User: What surface of the PTS EIIA type-2 domain-containing protein does this minibinder cover?

Target: MELEQLDDNIIFLNKNFSSREDMFKSISHELLDNNYVTEQYLEKVIQRENEHPTGFKLKTLNVAMPHVDCEFVKKDGMFVVTSKEGIIFKNAETDEDLPVNIIFGLLLKQSDTHLTFLMKLASSFSNDMILQKIVESNNKFEIKNILKDILK

Starting binder: QKSLLERALEASKTPEEMIEFLKKENEKYLRKEFGGEMSEEDIKMILKIFEIVAMQLIGEFEEALKKYQ

Expert: It covers a largely hydrophobic helix face running from target L115 to S126, the strand residue F56, and loops bearing H52, H67 and E93. The binder's third helix makes most of the contacts, while its first two helices lean on target L115 and M119. All structures and binding changes here are computed, and none has been confirmed by measurement.

User: What happens with L5→V and I49→L?

Expert: The calculation disfavors this variant relative to the start. In helix 1, V5 keeps the leucine's contacts with target D112 and L115 and adds T116. In helix 3, L49 still meets target F56 and F125 and also reaches M65 and A122. Binder L22 leaves target M119, but the contacts offer no clear explanation.

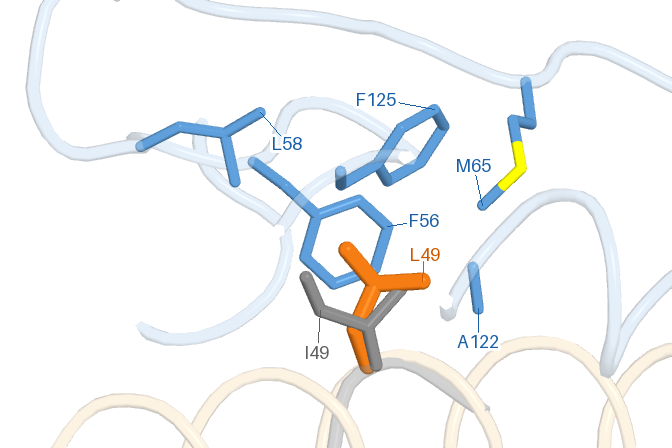
I49→L beside target F56, M65 and F125, with the old side chain gray, the new one orange and target residues blue. Throughout, dashed lines are the polar contacts of just the one model drawn; the text goes by what most predictions agree on, which may be fewer bonds.

User: And N26→L, I46→T, Q56→L and F61→V?

Expert: Together they are computed to be strongly unfavorable. Binder Q56 hydrogen-bonds to target H67 and the P53 backbone, and binder N26, in helix 2, to target S123. Leucine side chains can make none of these bonds. T46 keeps target A122 but loses S123 and S126, while V61 stays on target L115. The lost polar bonds are a plausible cost.

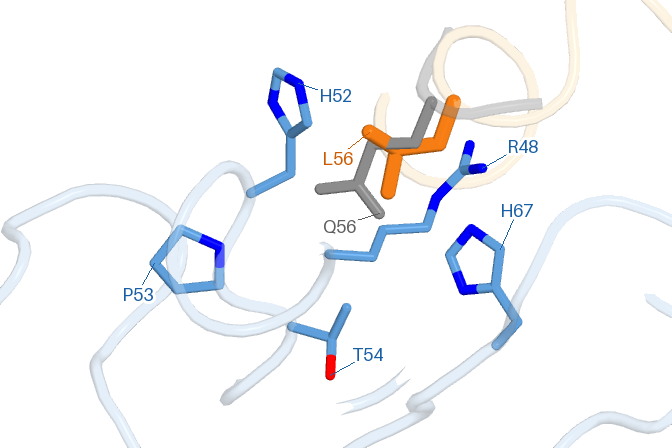
Q56→L among target R48, H52, P53 and H67.

User: How about M45→W with I46→N?

Expert: This pair is disfavored by the calculation. Binder position 45 trades target L58 for F56, E93 and a hydrogen bond to the K57 backbone. N46 bonds to the target A122 backbone but gives up isoleucine's packing against target A122, S123 and S126. The new bonds may not repay that packing.

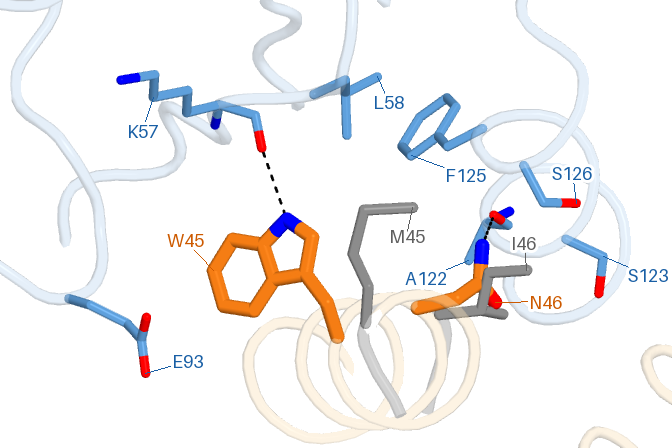
M45→W and I46→N near target K57, L58, E93 and A122.

User: What do K48→A and I49→F do?

Expert: The calculation strongly disfavors them. Binder K48 had a salt bridge to target E93, and binder I49 sat against target F56 and F125. The variant cannot be placed reliably on the target, so its contacts are unknown. Alanine cannot form the bridge, and phenylalanine might crowd the site.

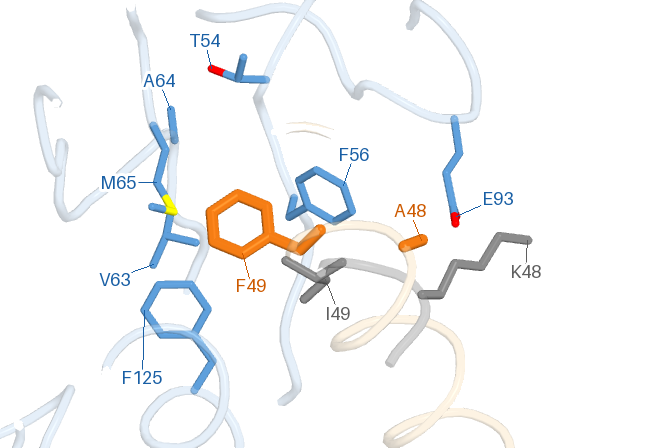
K48→A and I49→F with target F56, E93 and F125.

User: What about L4→F, L30→T, I49→Y and Q56→D?

Expert: These are computed to be much less favorable than the start. In helix 1, F4 adds target L115; in helix 2, T30 hydrogen-bonds to target S123. Y49 bonds to target E93 and the K57 backbone but leaves F125, and binder I52 loses target F56 and E93. The shorter D56 misses the target P53 backbone. Helix 3 may fit less well despite the new bonds.

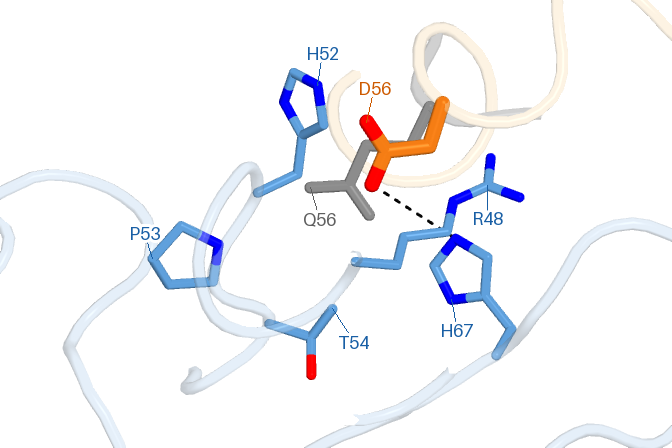
Q56→D beside target H52, P53 and H67.

User: How do L5→Y and L57→F fare?

Expert: They are favored by the calculation, and this variant becomes the best design so far. Y5 keeps target D112 and L115 and adds packing and a hydrogen bond with S111. F57, in helix 3, lies against target H67 and L108, as leucine did. The larger rings may cover these loops better, though neither edit can be credited alone.

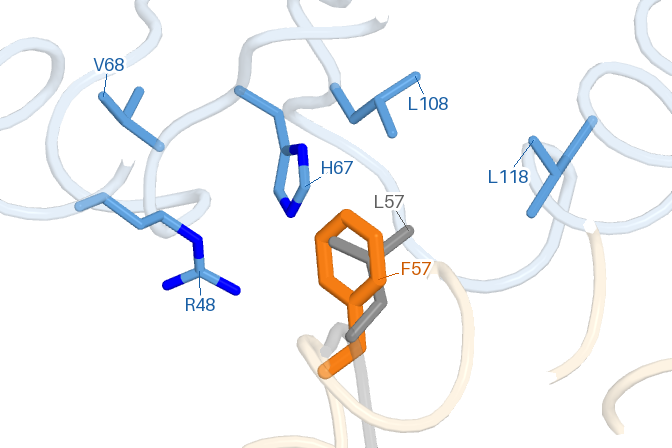
L57→F next to target H67, L108 and L118.

User: On that design, what about I46→V, K48→R, E60→Q and A64→G?

Expert: The set is computed to be favorable and is carried forward. Binder K48 only grazed target E93 in that design, whereas arginine rests on it and forms a salt bridge. Q60 removes a negative charge near target D69, although a bond to the target C70 backbone goes too. V46 keeps target A122 and S123, and binder position 64 has no lasting contact either way. Better charge matching is a likely contributor.

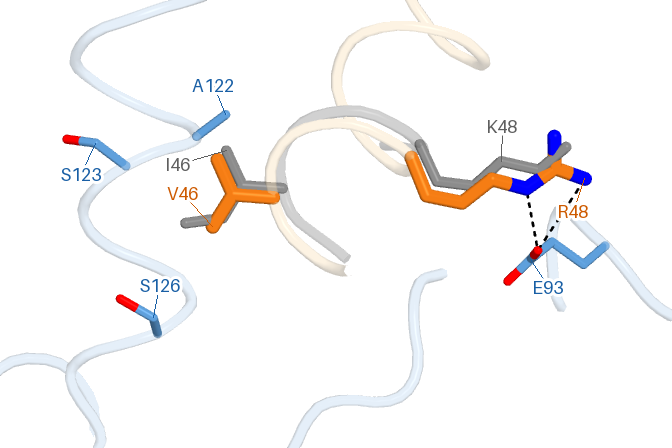
I46→V and K48→R with target E93, A122 and S123.

User: And V46→M with R48→E?

Expert: The calculation disfavors this pair by a wide margin. Binder E48 puts a negative charge beside target E93, where arginine had a salt bridge, so repulsion probably contributes. The longer M46 also leaves target A122 and reaches F125 and S126, a shift whose effect cannot be separated.

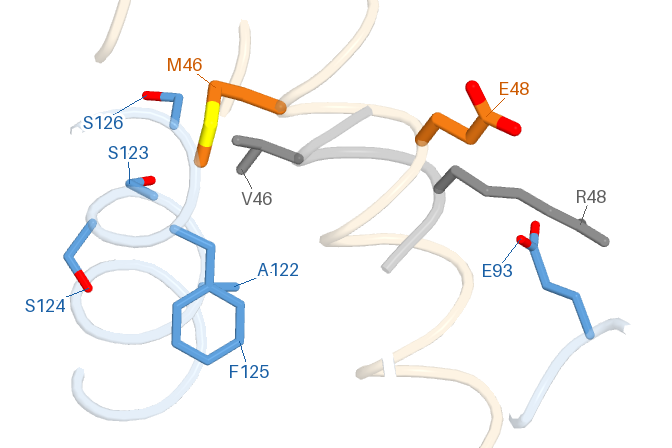
V46→M and R48→E near target E93, A122, F125 and S126.

User: What comes of L22→W and F57→D?

Expert: The result is computed to be unfavorable. W22, in helix 2, touches target L115 as leucine did. D57 exchanges packing on target H67 and L108 for hydrogen bonds to H67 and H114 and a salt bridge to target R48. However, it sits near the like charge of target D69, and binder Q56 loses target H67. Those costs may outweigh the polar gains.

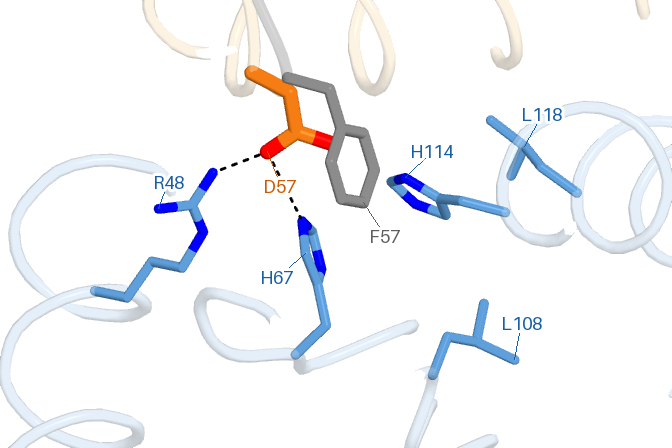
F57→D among target R48, H67, L108 and H114.

User: What about F34→Q with F57→Q?

Expert: This variant is also disfavored by the calculation. Binder F34, in helix 2, rested on target S123, while glutamine finds no stable partner. Q57 only brushes target R48, H67 and H114, losing the ring's packing on H67 and L108. Both edits remove hydrophobic contact, which may explain the outcome.

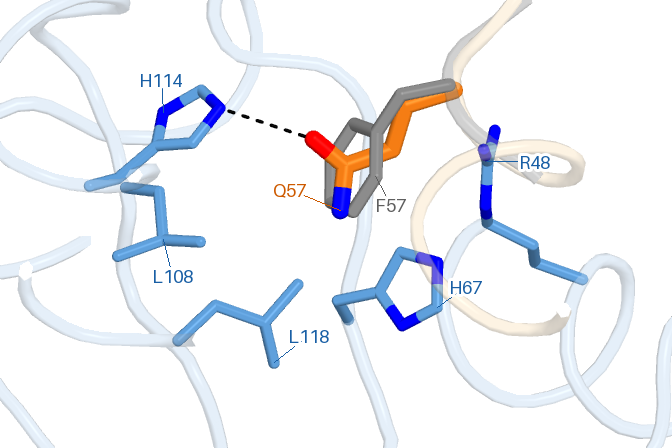
F57→Q beside target H67, L108 and H114.

User: How do L22→P and E25→D compare?

Expert: They are computed to be less favorable than the best design so far. P22 still touches target L115, and D25 loses a faint contact with target M119. Further along helix 2, binder Y29 and L30 come off target M119 and S123. Proline lacks the backbone hydrogen that helices use for bonding, so it may distort this segment.

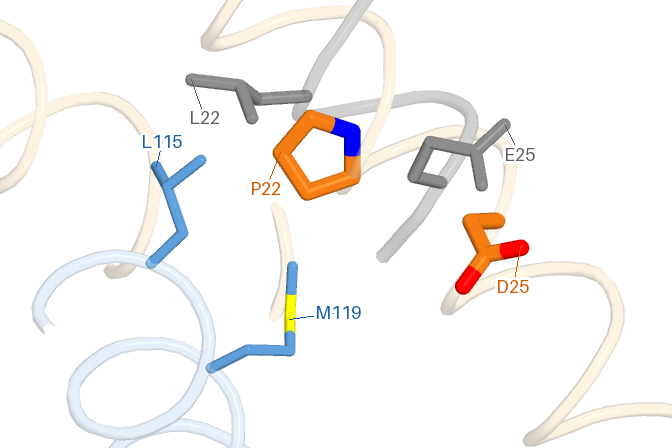
L22→P and E25→D with target L115 and M119.

User: And Y29→F with A54→M?

Expert: The calculation favors this pair, and both edits join the best design so far. F29 lies on target M119 and K120 just as tyrosine did. In helix 3, A54 had no lasting contact, but methionine reaches target L115. Binder V53 also gains target M65, and binder F57 and Q60 gain target T113. Fuller hydrophobic packing is a reasonable inference.

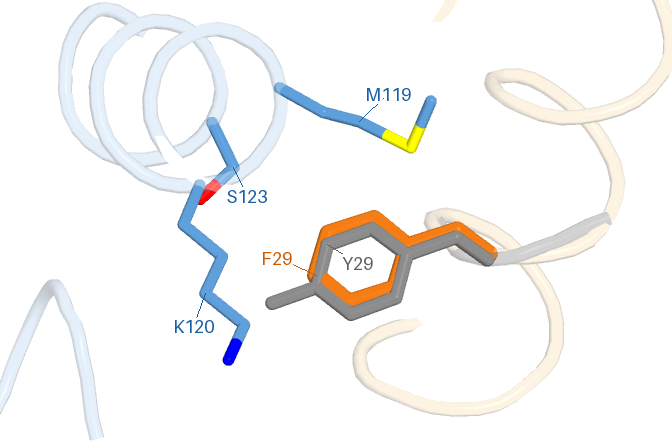
Y29→F near target M119, K120 and S123.

User: What do K32→R, D42→E, L47→S and F57→L do?

Expert: They are computed to be about neutral and are not kept. E42, in helix 3, preserves the salt bridge to target K59, and binder positions 32 and 47 stay off the target. L57 only grazes target R48, H67 and L118, where phenylalanine packed against H67, L108, T113 and L118. The ring thus seems dispensable, at least alongside these edits.

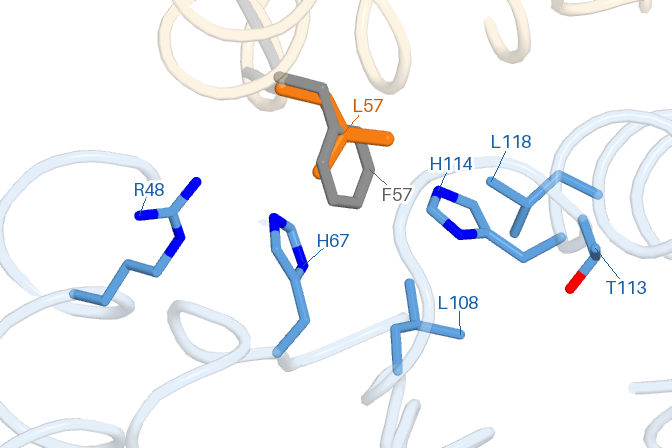
F57→L among target H67, L108, T113 and L118.

User: How about L4→Y and I49→V?

Expert: This combination is disfavored by the calculation. Y4 keeps target L115 and adds M119, while V49 retains target F56 and F125. Elsewhere, binder F50, Q60 and F61 lose target L118, T113 and L115, respectively. The changes in side-chain size may shift how helix 3 sits.

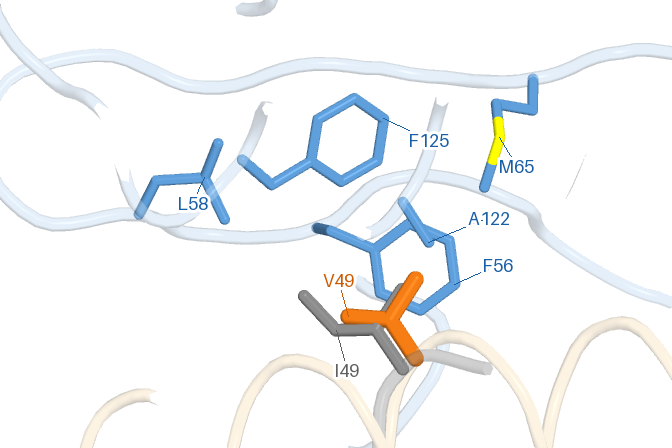
I49→V beside target F56 and F125.

User: What about Y5→R, E25→D, M54→G and Q56→E?

Expert: These are computed to be strongly unfavorable. R5 gains a salt bridge to target D112 but leaves L115, which binder G54 also loses. E56 gains a salt bridge to target R48 but drops the bond to the target P53 backbone. D25 no longer grazes target M119. The new charge pairs apparently cannot offset these losses, and glycine may also loosen helix 3.

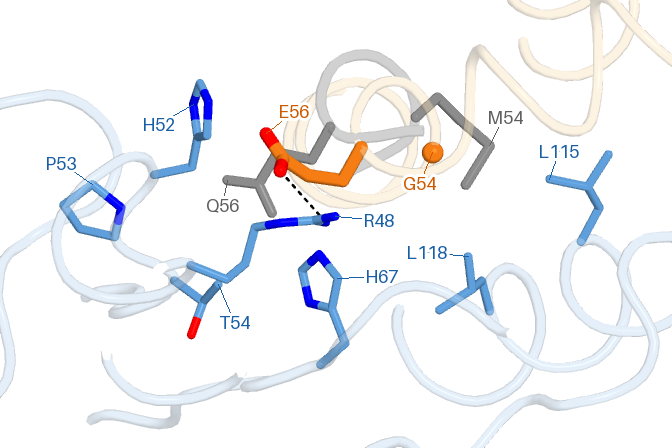
Q56→E and M54→G with target R48, P53, H67 and L115.

User: And D42→K with F50→I?

Expert: The calculation heavily disfavors them. Reversing the charge at binder position 42 swaps a salt bridge with target K59 for one with D128, plus a bond to the target S126 backbone. In the middle of helix 3, I50 keeps target M119 but trades L118 for A122. Losing either the ring or the original charge pair could matter.

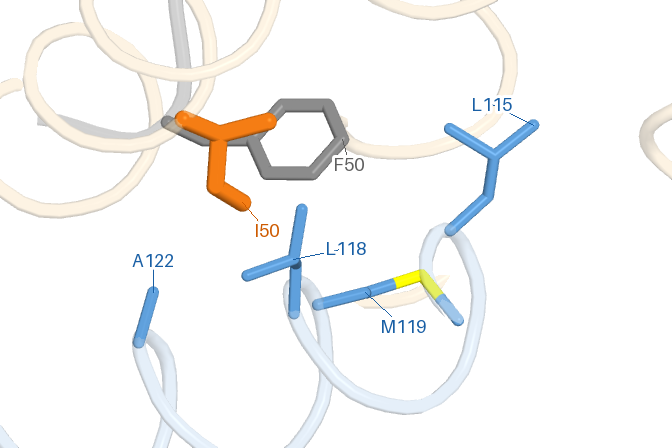
F50→I near target L118, M119 and A122.

User: What happens with Y5→W and F50→Y?

Expert: The pair is computed to be unfavorable. W5 retains target D112 and L115, and Y50 retains target L118 and M119, so their own contacts do not explain it. Binder V53 loses target M65, and binder F57 and Q60 lose target T113. Placing a hydroxyl against a hydrophobic patch is one possible cost.

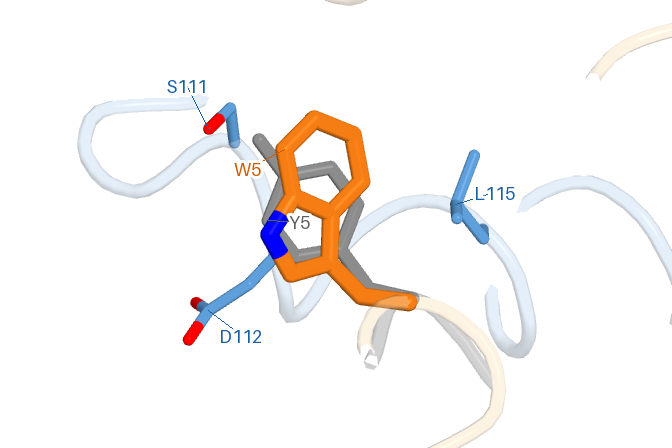
Y5→W beside target S111, D112 and L115.

User: How do N26→M and V46→L fare?

Expert: The calculation finds essentially no change, so neither is kept. M26 holds target M119 and adds A122 and S123, while L46 moves from target A122 to S123, F125 and S126. Meanwhile, binder F29, F34 and F50 lose target K120, S123 and L118, respectively. Gains and losses may cancel.

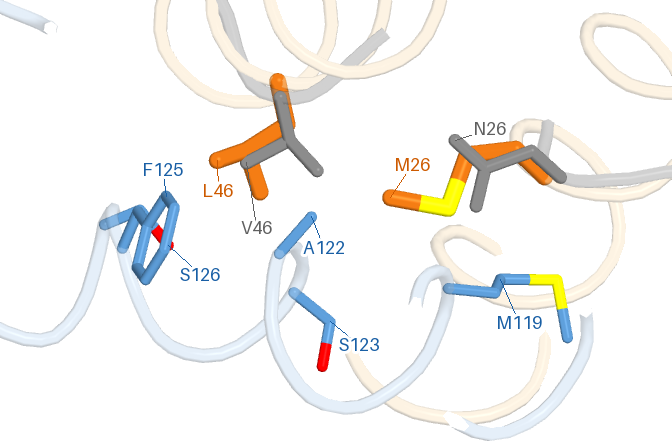
N26→M and V46→L with target M119, A122, S123 and F125.

User: Which design is best overall?

Expert: It is the one carrying L5→Y, Y29→F, I46→V, K48→R, A54→M, L57→F, E60→Q and A64→G. The calculation strongly favors it over the start, and its interface is predicted with confidence.

Final binder: QKSLYERALEASKTPEEMIEFLKKENEKFLRKEFGGEMSEEDIKMVLRIFEIVMMQFIGQFEEGLKKYQ

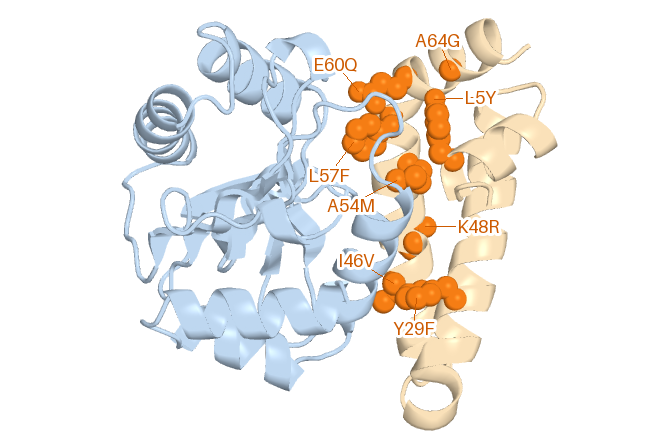
The final complex, with the target pale blue, the binder pale orange and side chains that differ from the start as orange spheres.

User: What does this target want from a binder?

Expert: The predictions favor a hydrophobic third helix with well-matched polar edges, though every variant combines edits, so preferences at single positions are inferences.

At the center, they favor binder I49 on target F56 and F125, and binder F50 on target L118 and M119; every variant replacing either is disfavored. Binder I52 and V53 also cover target F56. Binder Y5 and M54 join L4, L22 and F61 around target L115, and binder F29 covers target M119. Binder position 46 accepts isoleucine, valine or leucine, and 57 accepts phenylalanine or leucine, while polar residues at either appear only in disfavored variants.

At the edges, the predictions favor binder Q56 bonding to the target P53 backbone, a positive residue at binder 48 facing target E93, an acidic one at binder 42 facing target K59, and a neutral one at binder 60 near target D69. They argue against like charges at these sites, proline in helix 2, and giving up hydrophobic packing merely to add a hydrogen bond or salt bridge.